# Fitting a minibinder to a SAWADEE domain

A histidine, able both to pack and to hydrogen bond, sits on a strand of the target, a SAWADEE domain-containing protein from Kalanchoe fedtschenkoi. A 66-residue minibinder lays its second helix across that strand and the hydrophobic surface nearby. All structures and binding effects here are model predictions, and experiments might disagree.

Target: MHAEFFPAMEMDHQDRNNTSPNEWAKLSTVPKVRPANKPLDGSKKGKDDEADLSKVEFEARSSKDGAWYDVDRILSHRSLPSGEVEVHVRFLGFGADEDEWVNLASSVRERSVPIEPYDCHLVNVGDILLCYQEKRDQAIYYDVRVLEIERRTHDMRGCRCLFSVQKEYDKSEEKVWLRRLCWCRKSPGH

Starting binder: MTIEEYLEYVEEFKESVERGDMEPDPKDYNRLYLFLLWASEEAKDPELKKFFEEQIEKLYKFMQSQ

Predicted complex (target, then binder):
Amino acid sequence: MHAEFFPAMEMDHQDRNNTSPNEWAKLSTVPKVRPANKPLDGSKKGKDDEADLSKVEFEARSSKDGAWYDVDRILSHRSLPSGEVEVHVRFLGFGADEDEWVNLASSVRERSVPIEPYDCHLVNVGDILLCYQEKRDQAIYYDVRVLEIERRTHDMRGCRCLFSVQKEYDKSEEKVWLRRLCWCRKSPGH
Amino acid sequence: MTIEEYLEYVEEFKESVERGDMEPDPKDYNRLYLFLLWASEEAKDPELKKFFEEQIEKLYKFMQSQ
């Protein structure tokens, strides 16, 4: 596997002005870019490939681990007898040996975007979000469901609310700060 | 993106190709592929469906030449 290392896991930005909701909704059409997945230990080559993640429009869910990865290229497509459509995906930072056929409707979507601290109040219990999860030898993004929110006054460090989340893939739970959460985007054509 | 917004984008793409003004930007390839595929799947008119499938084939051949 050949993926970008991304040491900047903190997406909290100083720009936390609480502007009117309508104004920020319009600005959300130019979202900040979330970090890329972290490669497995020992597999990363730090060559000439500082990817410009602002150019990456789509992410796809791997059947191997249930995590979302950046799409480099849609290679081809096929229709199944059921009428479902699959696309053959090259993942950004991975070789052809990691290509997968994935379901277009459920497993391909526009790239998730970080939740800004000033939008913390828009997160509700029951929401499905994308959560960055760091394991010892990799950093990956999973869909999570928000189970509980402890609302707290923000400070100079940013959003201080604590979100209890459950990973959809294996039902494991943890408490995270907003900086680990991203808005899930819709599949193409929805 | 609504189907109306999508169709406008496809028309702009077609006009650009017909003028010879530009080749698809590689960063747009995935977006174009997926939207053409979605349009093909939604089309009820066989001629329209064939049109979208032809555009996917053109896009694929263009990207192969890169």

Each design makes replacements in the template, the best binder so far, and is compared with it.

## Helix 3 and the contacts around His77

Problem. Binder Lys61, on helix 3, has no lasting target contact. Where does Lys61Glu land relative to the template?

Solution. On par, by prediction. The pose shifts, but glutamate also finds no partner, which may be why reversing the charge matters little.

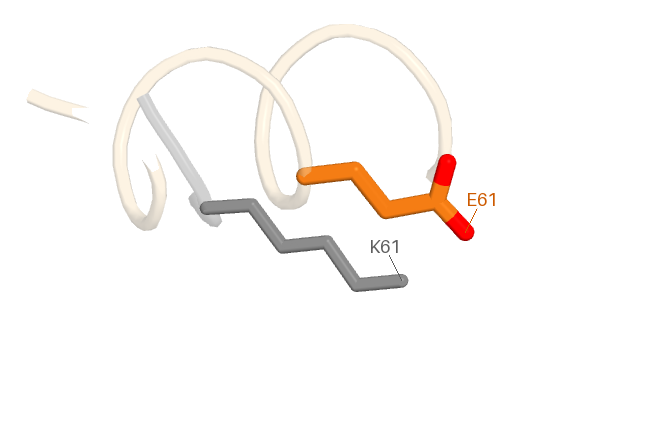
Lys61Glu, with the old side chain gray and the new one orange; target residues, blue in these close-ups, are too distant to appear. These views use one predicted model apiece and draw its polar contacts as dashes; the text goes by what most predictions agree on, which may be fewer bonds.

Problem. Binder Tyr33 lies against target Ile74, Ser76 and His77, hydrogen bonding to both the backbone and side chain of His77. Is Tyr33Arg a weaker or stronger partner?

Solution. Far weaker, the prediction suggests, and no reliable pose emerges. A flexible, charged arginine probably cannot reproduce the flat ring and its precisely placed hydroxyl.

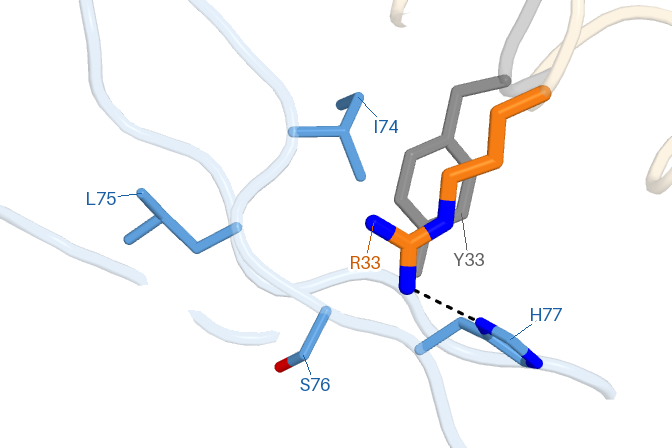
Tyr33Arg beside target Ile74, Leu75, Ser76 and His77.

Problem. Binder Leu37 rests on target His77, Val85 and Leu104. Evaluate Leu37Glu.

Solution. It is expected to underperform the template badly, with no dependable placement. Burying a carboxylate on this largely nonpolar patch is probably costly.

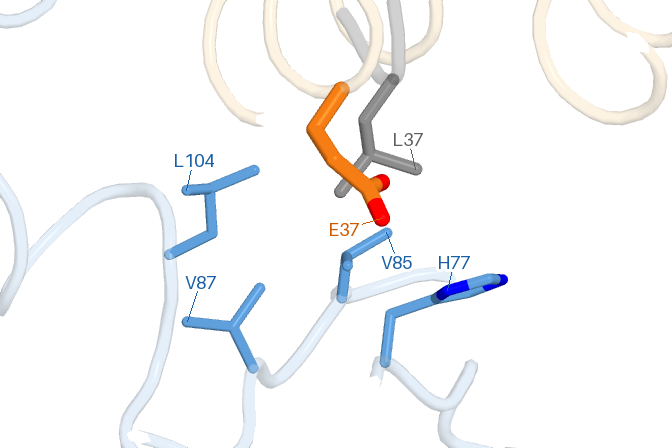
Leu37Glu with target His77, Val85, Val87 and Leu104.

## Helix 1 and the surface around Phe58

Problem. Binder Ile3, on helix 1, makes no steady target contact. Where does Ile3Ala land?

Solution. Above the template in the prediction, so it becomes the new template. Ala3 makes no steady contact either, and binder Tyr29 leaves target Arg73. The contacts do not explain the gain.

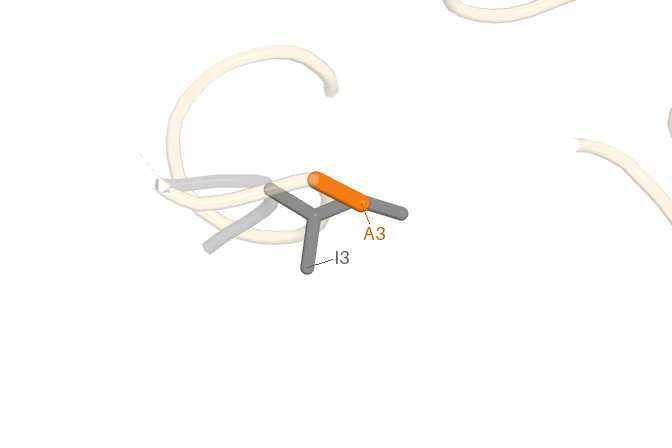
Ile3Ala, with the old binder laid onto the new pose and no target residue close enough to draw.

Problem. Binder Pro26 stays clear of the target, while binder Trp38 spans target Phe58, Leu104, Val108, Ser187 and Pro188. Is Pro26Glu/Trp38Ile weaker or stronger?

Solution. Apparently neither, as modelled, and the template stays. In a different pose, Glu26 grazes target Arg73 and Ile38 keeps only Phe58. The new arrangement may offset the lost packing, but the two effects cannot be separated.

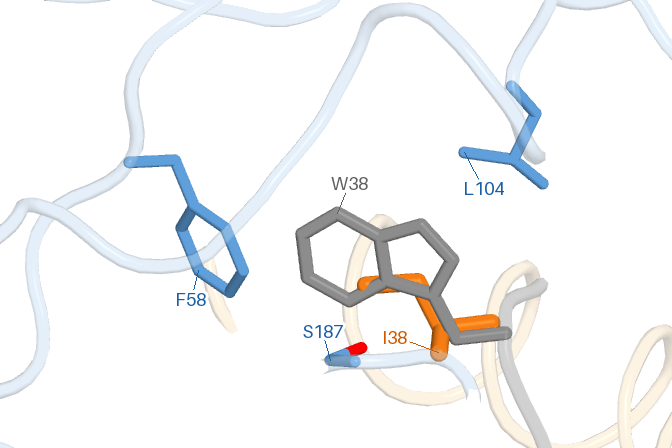
Trp38Ile near target Phe58, Leu104 and Ser187, with the old binder laid onto the new pose.

Problem. Binder Leu34 nestles among target Phe58, Ile74 and Val108. Evaluate Leu34Gly.

Solution. It is predicted to fall far short, and its pose is uncertain. Glycine likely leaves this hydrophobic hollow empty and may loosen the helix too.

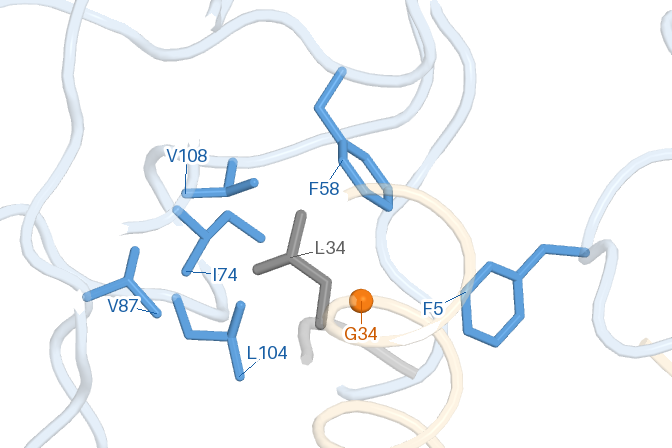
Leu34Gly amid target residues including Phe58, Ile74 and Val108.

## Along helix 2 and its neighbors

Problem. Binder Tyr9 has no steady target contact, and binder Tyr33 still hydrogen bonds to target His77. Where does Tyr9Ile/Tyr33Phe land?

Solution. Far below the template, by prediction. Ile9 stays off the target. Phe33 keeps the tyrosine's packing partners but loses both hydrogen bonds, and binder Tyr60 leaves target Ser76 as the pose shifts. The missing hydroxyl is a plausible cause, though Tyr9Ile may contribute.

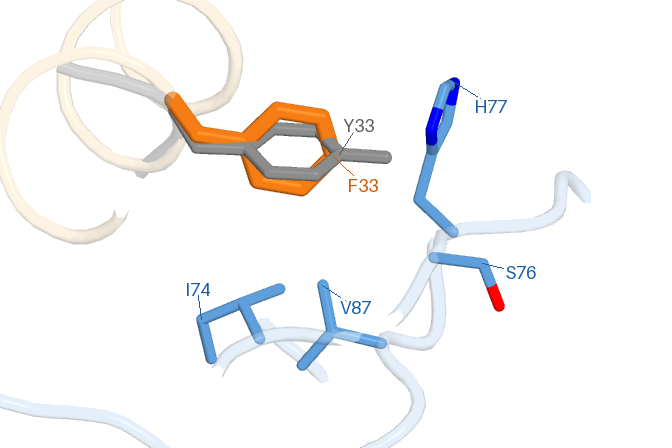
Tyr33Phe with target Ile74, Ser76, His77 and Val87.

Problem. Binder Arg31 lies against target Phe58 and forms a salt bridge with Glu57, while binder Leu37 touches target His77 and Leu104. Is Arg31Met/Leu37Ala weaker or stronger?

Solution. Much weaker, the modelling suggests. Met31 meets target Leu53, Val56 and Phe58 without a salt bridge, and Ala37 only brushes Leu104. In the shifted pose, binder Glu53 and Ile56 reach target His77, while binder Tyr60 loses target Ser76. Either the lost charge pair or the shrunken hydrophobic contact could be responsible.

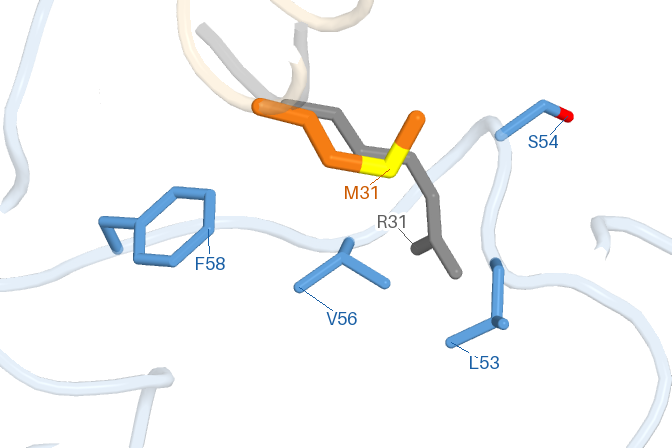
Arg31Met near target Leu53, Ser54, Val56 and Phe58, with the old binder laid onto the new pose.

Problem. Binder Met63, on helix 3, just grazes target Ile74. Evaluate Met63Tyr.

Solution. It probably underperforms the template, going by the prediction. Tyr63 skims target Arg73 instead, and the pose shifts. Binder Tyr29, Glu53 and Ile56 gain contacts, but binder Trp38, Glu42 and Tyr60 lose target Val108, Gly189 and Ser76, respectively. The bulky ring may nudge the binder out of its better fit.

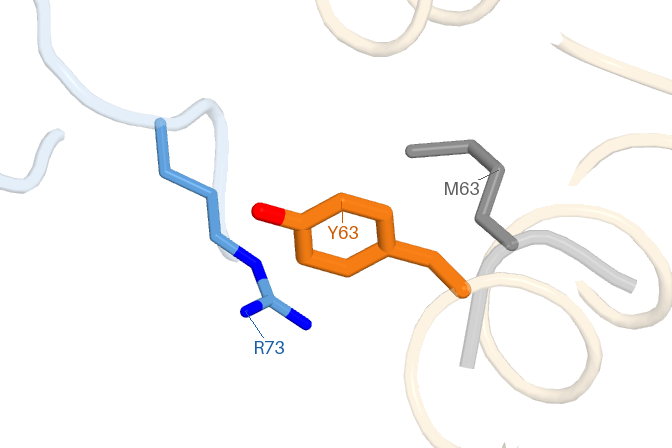
Met63Tyr beside target Arg73, with the old binder laid onto the new pose.

Problem. Binder Phe13 is off the interface. Binder Asn30 touches target Phe58, Arg73 and Ile74 and hydrogen bonds to the backbones of Asp72 and Ile74. Where does Phe13Leu/Asn30Gln land?

Solution. On par in the prediction, leaving the template unchanged. The pose shifts, and Leu13 remains off the interface. Gln30 loses Phe58 and the Asp72 bond but keeps the rest, so an amide that still bonds to Ile74 may suffice.

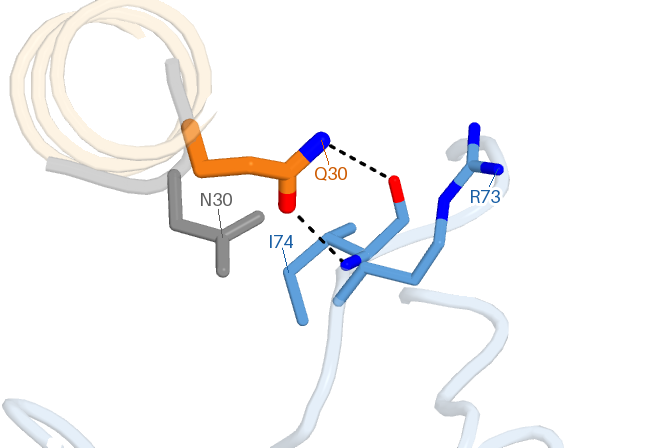
Asn30Gln against target Arg73 and Ile74, with the old binder laid onto the new pose.

Problem. Neither binder Glu8, on helix 1, nor binder Leu36, on helix 2, touches the target steadily. Is Glu8Lys/Leu36Ala weaker or stronger?

Solution. Stronger, by prediction, and it becomes the template. The pose is different, yet neither new residue makes a steady contact. The effect may be indirect, through how the binder's helices settle, and neither replacement can be credited alone.

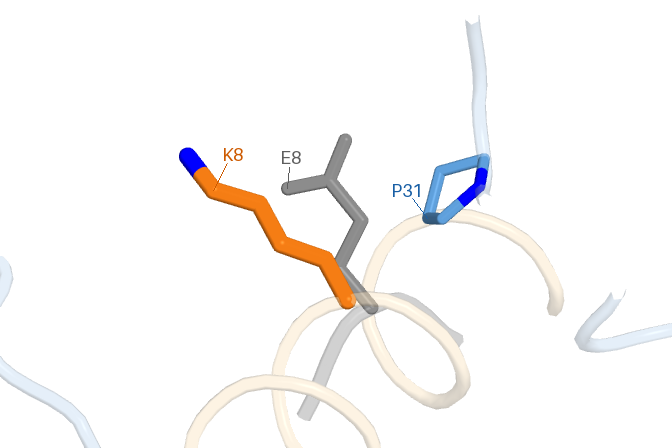
Glu8Lys near target Pro31, with the old binder laid onto the new pose.

## The loop around Pro188

Problem. Binder Trp38 now covers target Phe58, Leu104, Val108, Arg109, Ser187 and Pro188. Evaluate Trp38Ile alone.

Solution. It is expected to trail the template. Ile38 retains only Pro188. As the pose shifts, binder Asn30 and Arg31 lose target Phe58, and binder Glu41 trades target Leu104 for Val85. Isoleucine seems too small to span this surface. Its earlier tie came with Pro26Glu and another template, so the cost may depend on context.

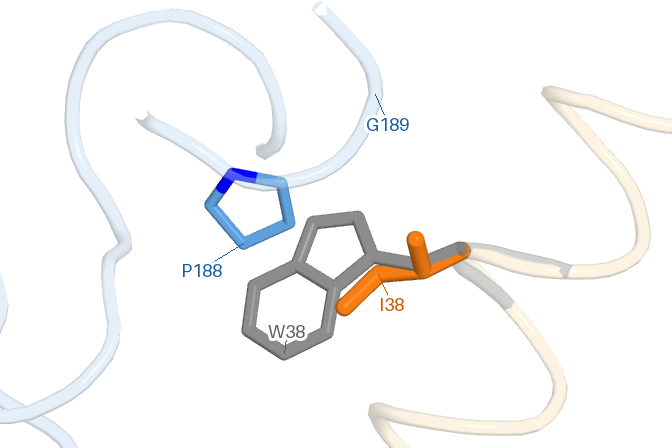
Trp38Ile beside target Pro188 and Gly189, with the old binder laid onto the new pose.

Problem. Binder Met1 rests on target Pro188 and shares a backbone-to-backbone hydrogen bond with it; binder Lys61 has no steady partner. Where does Met1Pro/Lys61Glu land?

Solution. Below the template, as computed. Pro1 moves to target Leu53, and Glu61 touches target Ala8. Binder Thr2, Phe13 and Arg31 gain contacts in the shifted pose, but binder Trp38 loses target Ser187 and binder Glu41 loses target Leu104. Releasing Pro188 may outweigh the gains, though this pair cannot establish that.

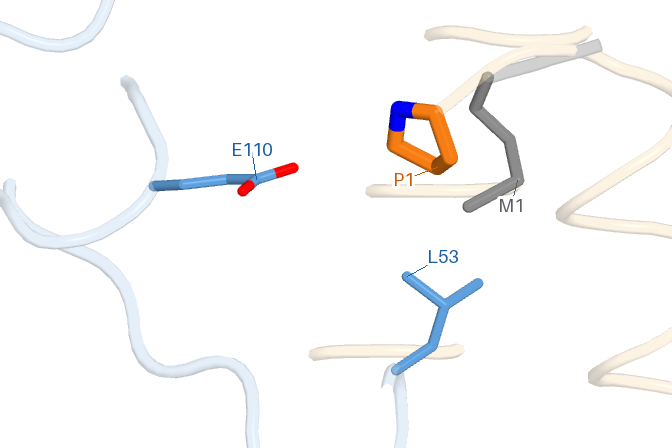
Met1Pro near target Leu53 and Glu110, with the old binder laid onto the new pose.

Problem. With binder Met1 still holding target Pro188 in the template, is Met1Pro alone weaker or stronger?

Solution. Weaker, the prediction indicates. Pro1 again moves to target Leu53, binder Arg31 bonds to that residue's backbone, and binder Trp38 and Glu41 lose the same contacts. Proline is thus enough to cause a predicted decline, probably by giving up the packing and hydrogen bond at Pro188.

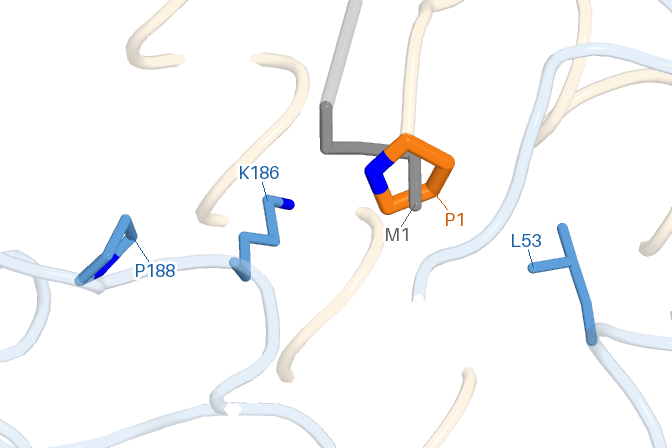
Met1Pro with target Leu53, Lys186 and Pro188.

## The Trp24 contact and the Phe58 hollow

Problem. Binder Tyr6, on helix 1, leans on target Trp24. Evaluate Tyr6Phe.

Solution. It is predicted to underperform by a wide margin. The pose is different, and Phe6 has no steady target contact. The hydroxyl may help position helix 1, but no hydrogen bond to the target accounts for so large a drop.

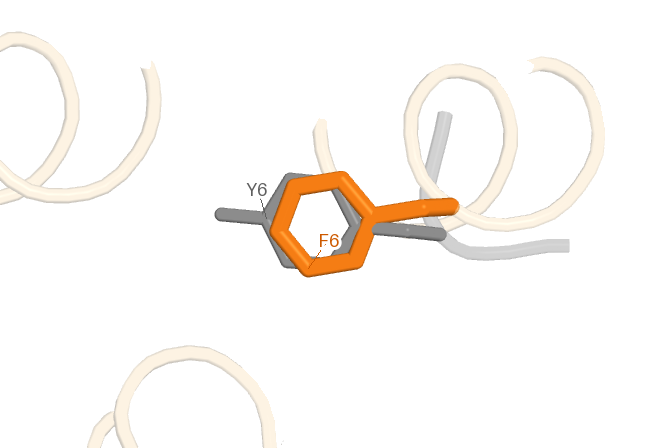
Tyr6Phe, with the old binder laid onto the new pose and no target residue close enough to draw.

Problem. Binder Leu34 still sits among target Phe58, Ile74 and Val108. Where does Leu34Tyr land?

Solution. Below the template, by prediction. Tyr34 keeps those partners and adds Leu104, while binder Arg31 gains target Val56. However, the pose shifts: binder Asn30 and Trp38 lose target Phe58, and Asn30 loses its bond to target Asp72. Tyrosine probably overfills the hollow that glycine leaves empty.

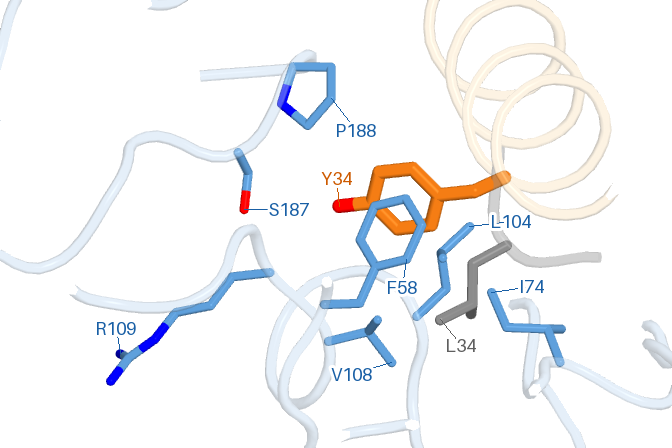
Leu34Tyr amid target residues including Phe58, Ile74, Leu104 and Val108.

## What the target wants

The best design carries Ile3Ala/Glu8Lys/Leu36Ala. It is predicted to be far better than the start, with a confidently modelled interface.

Final binder: MTAEEYLKYVEEFKESVERGDMEPDPKDYNRLYLFALWASEEAKDPELKKFFEEQIEKLYKFMQSQ

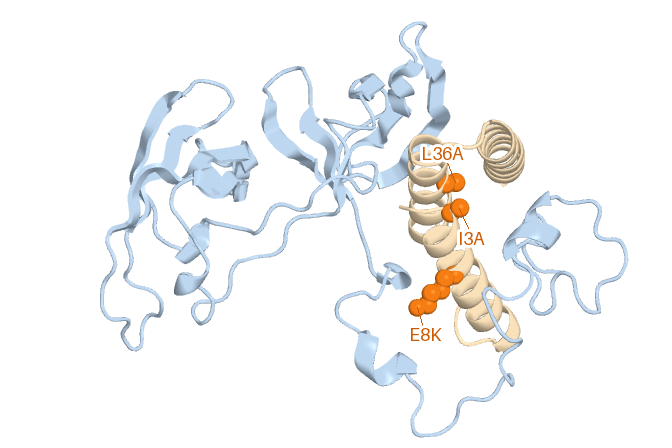
The final complex, with the target pale blue, the binder pale orange and side chains that differ from the start as orange spheres.

The predictions favor an interface carried by binder helix 2. Position 33 suits a tyrosine that packs along the target strand and hydrogen bonds to His77. Position 34 suits a medium hydrophobic side chain such as leucine, among target Phe58, Ile74 and Val108. Position 37 suits leucine against target His77 and Leu104, and position 38 a broad tryptophan reaching from target Phe58 to Pro188. An amide at 30 bonds to the backbone of target Ile74, and Arg31 is best retained, although it is never replaced alone.

At the edges, the predictions favor binder Met1 on target Pro188 and binder Tyr6 on target Trp24. They disfavor charge at 33 or 37, glycine or tyrosine at 34, proline at 1, phenylalanine at 6 and tyrosine at 63. The predicted gains come from alanine at 3 and from lysine at 8 together with alanine at 36. None of these touches the target steadily, so residues that support the interface deserve attention alongside those that form it.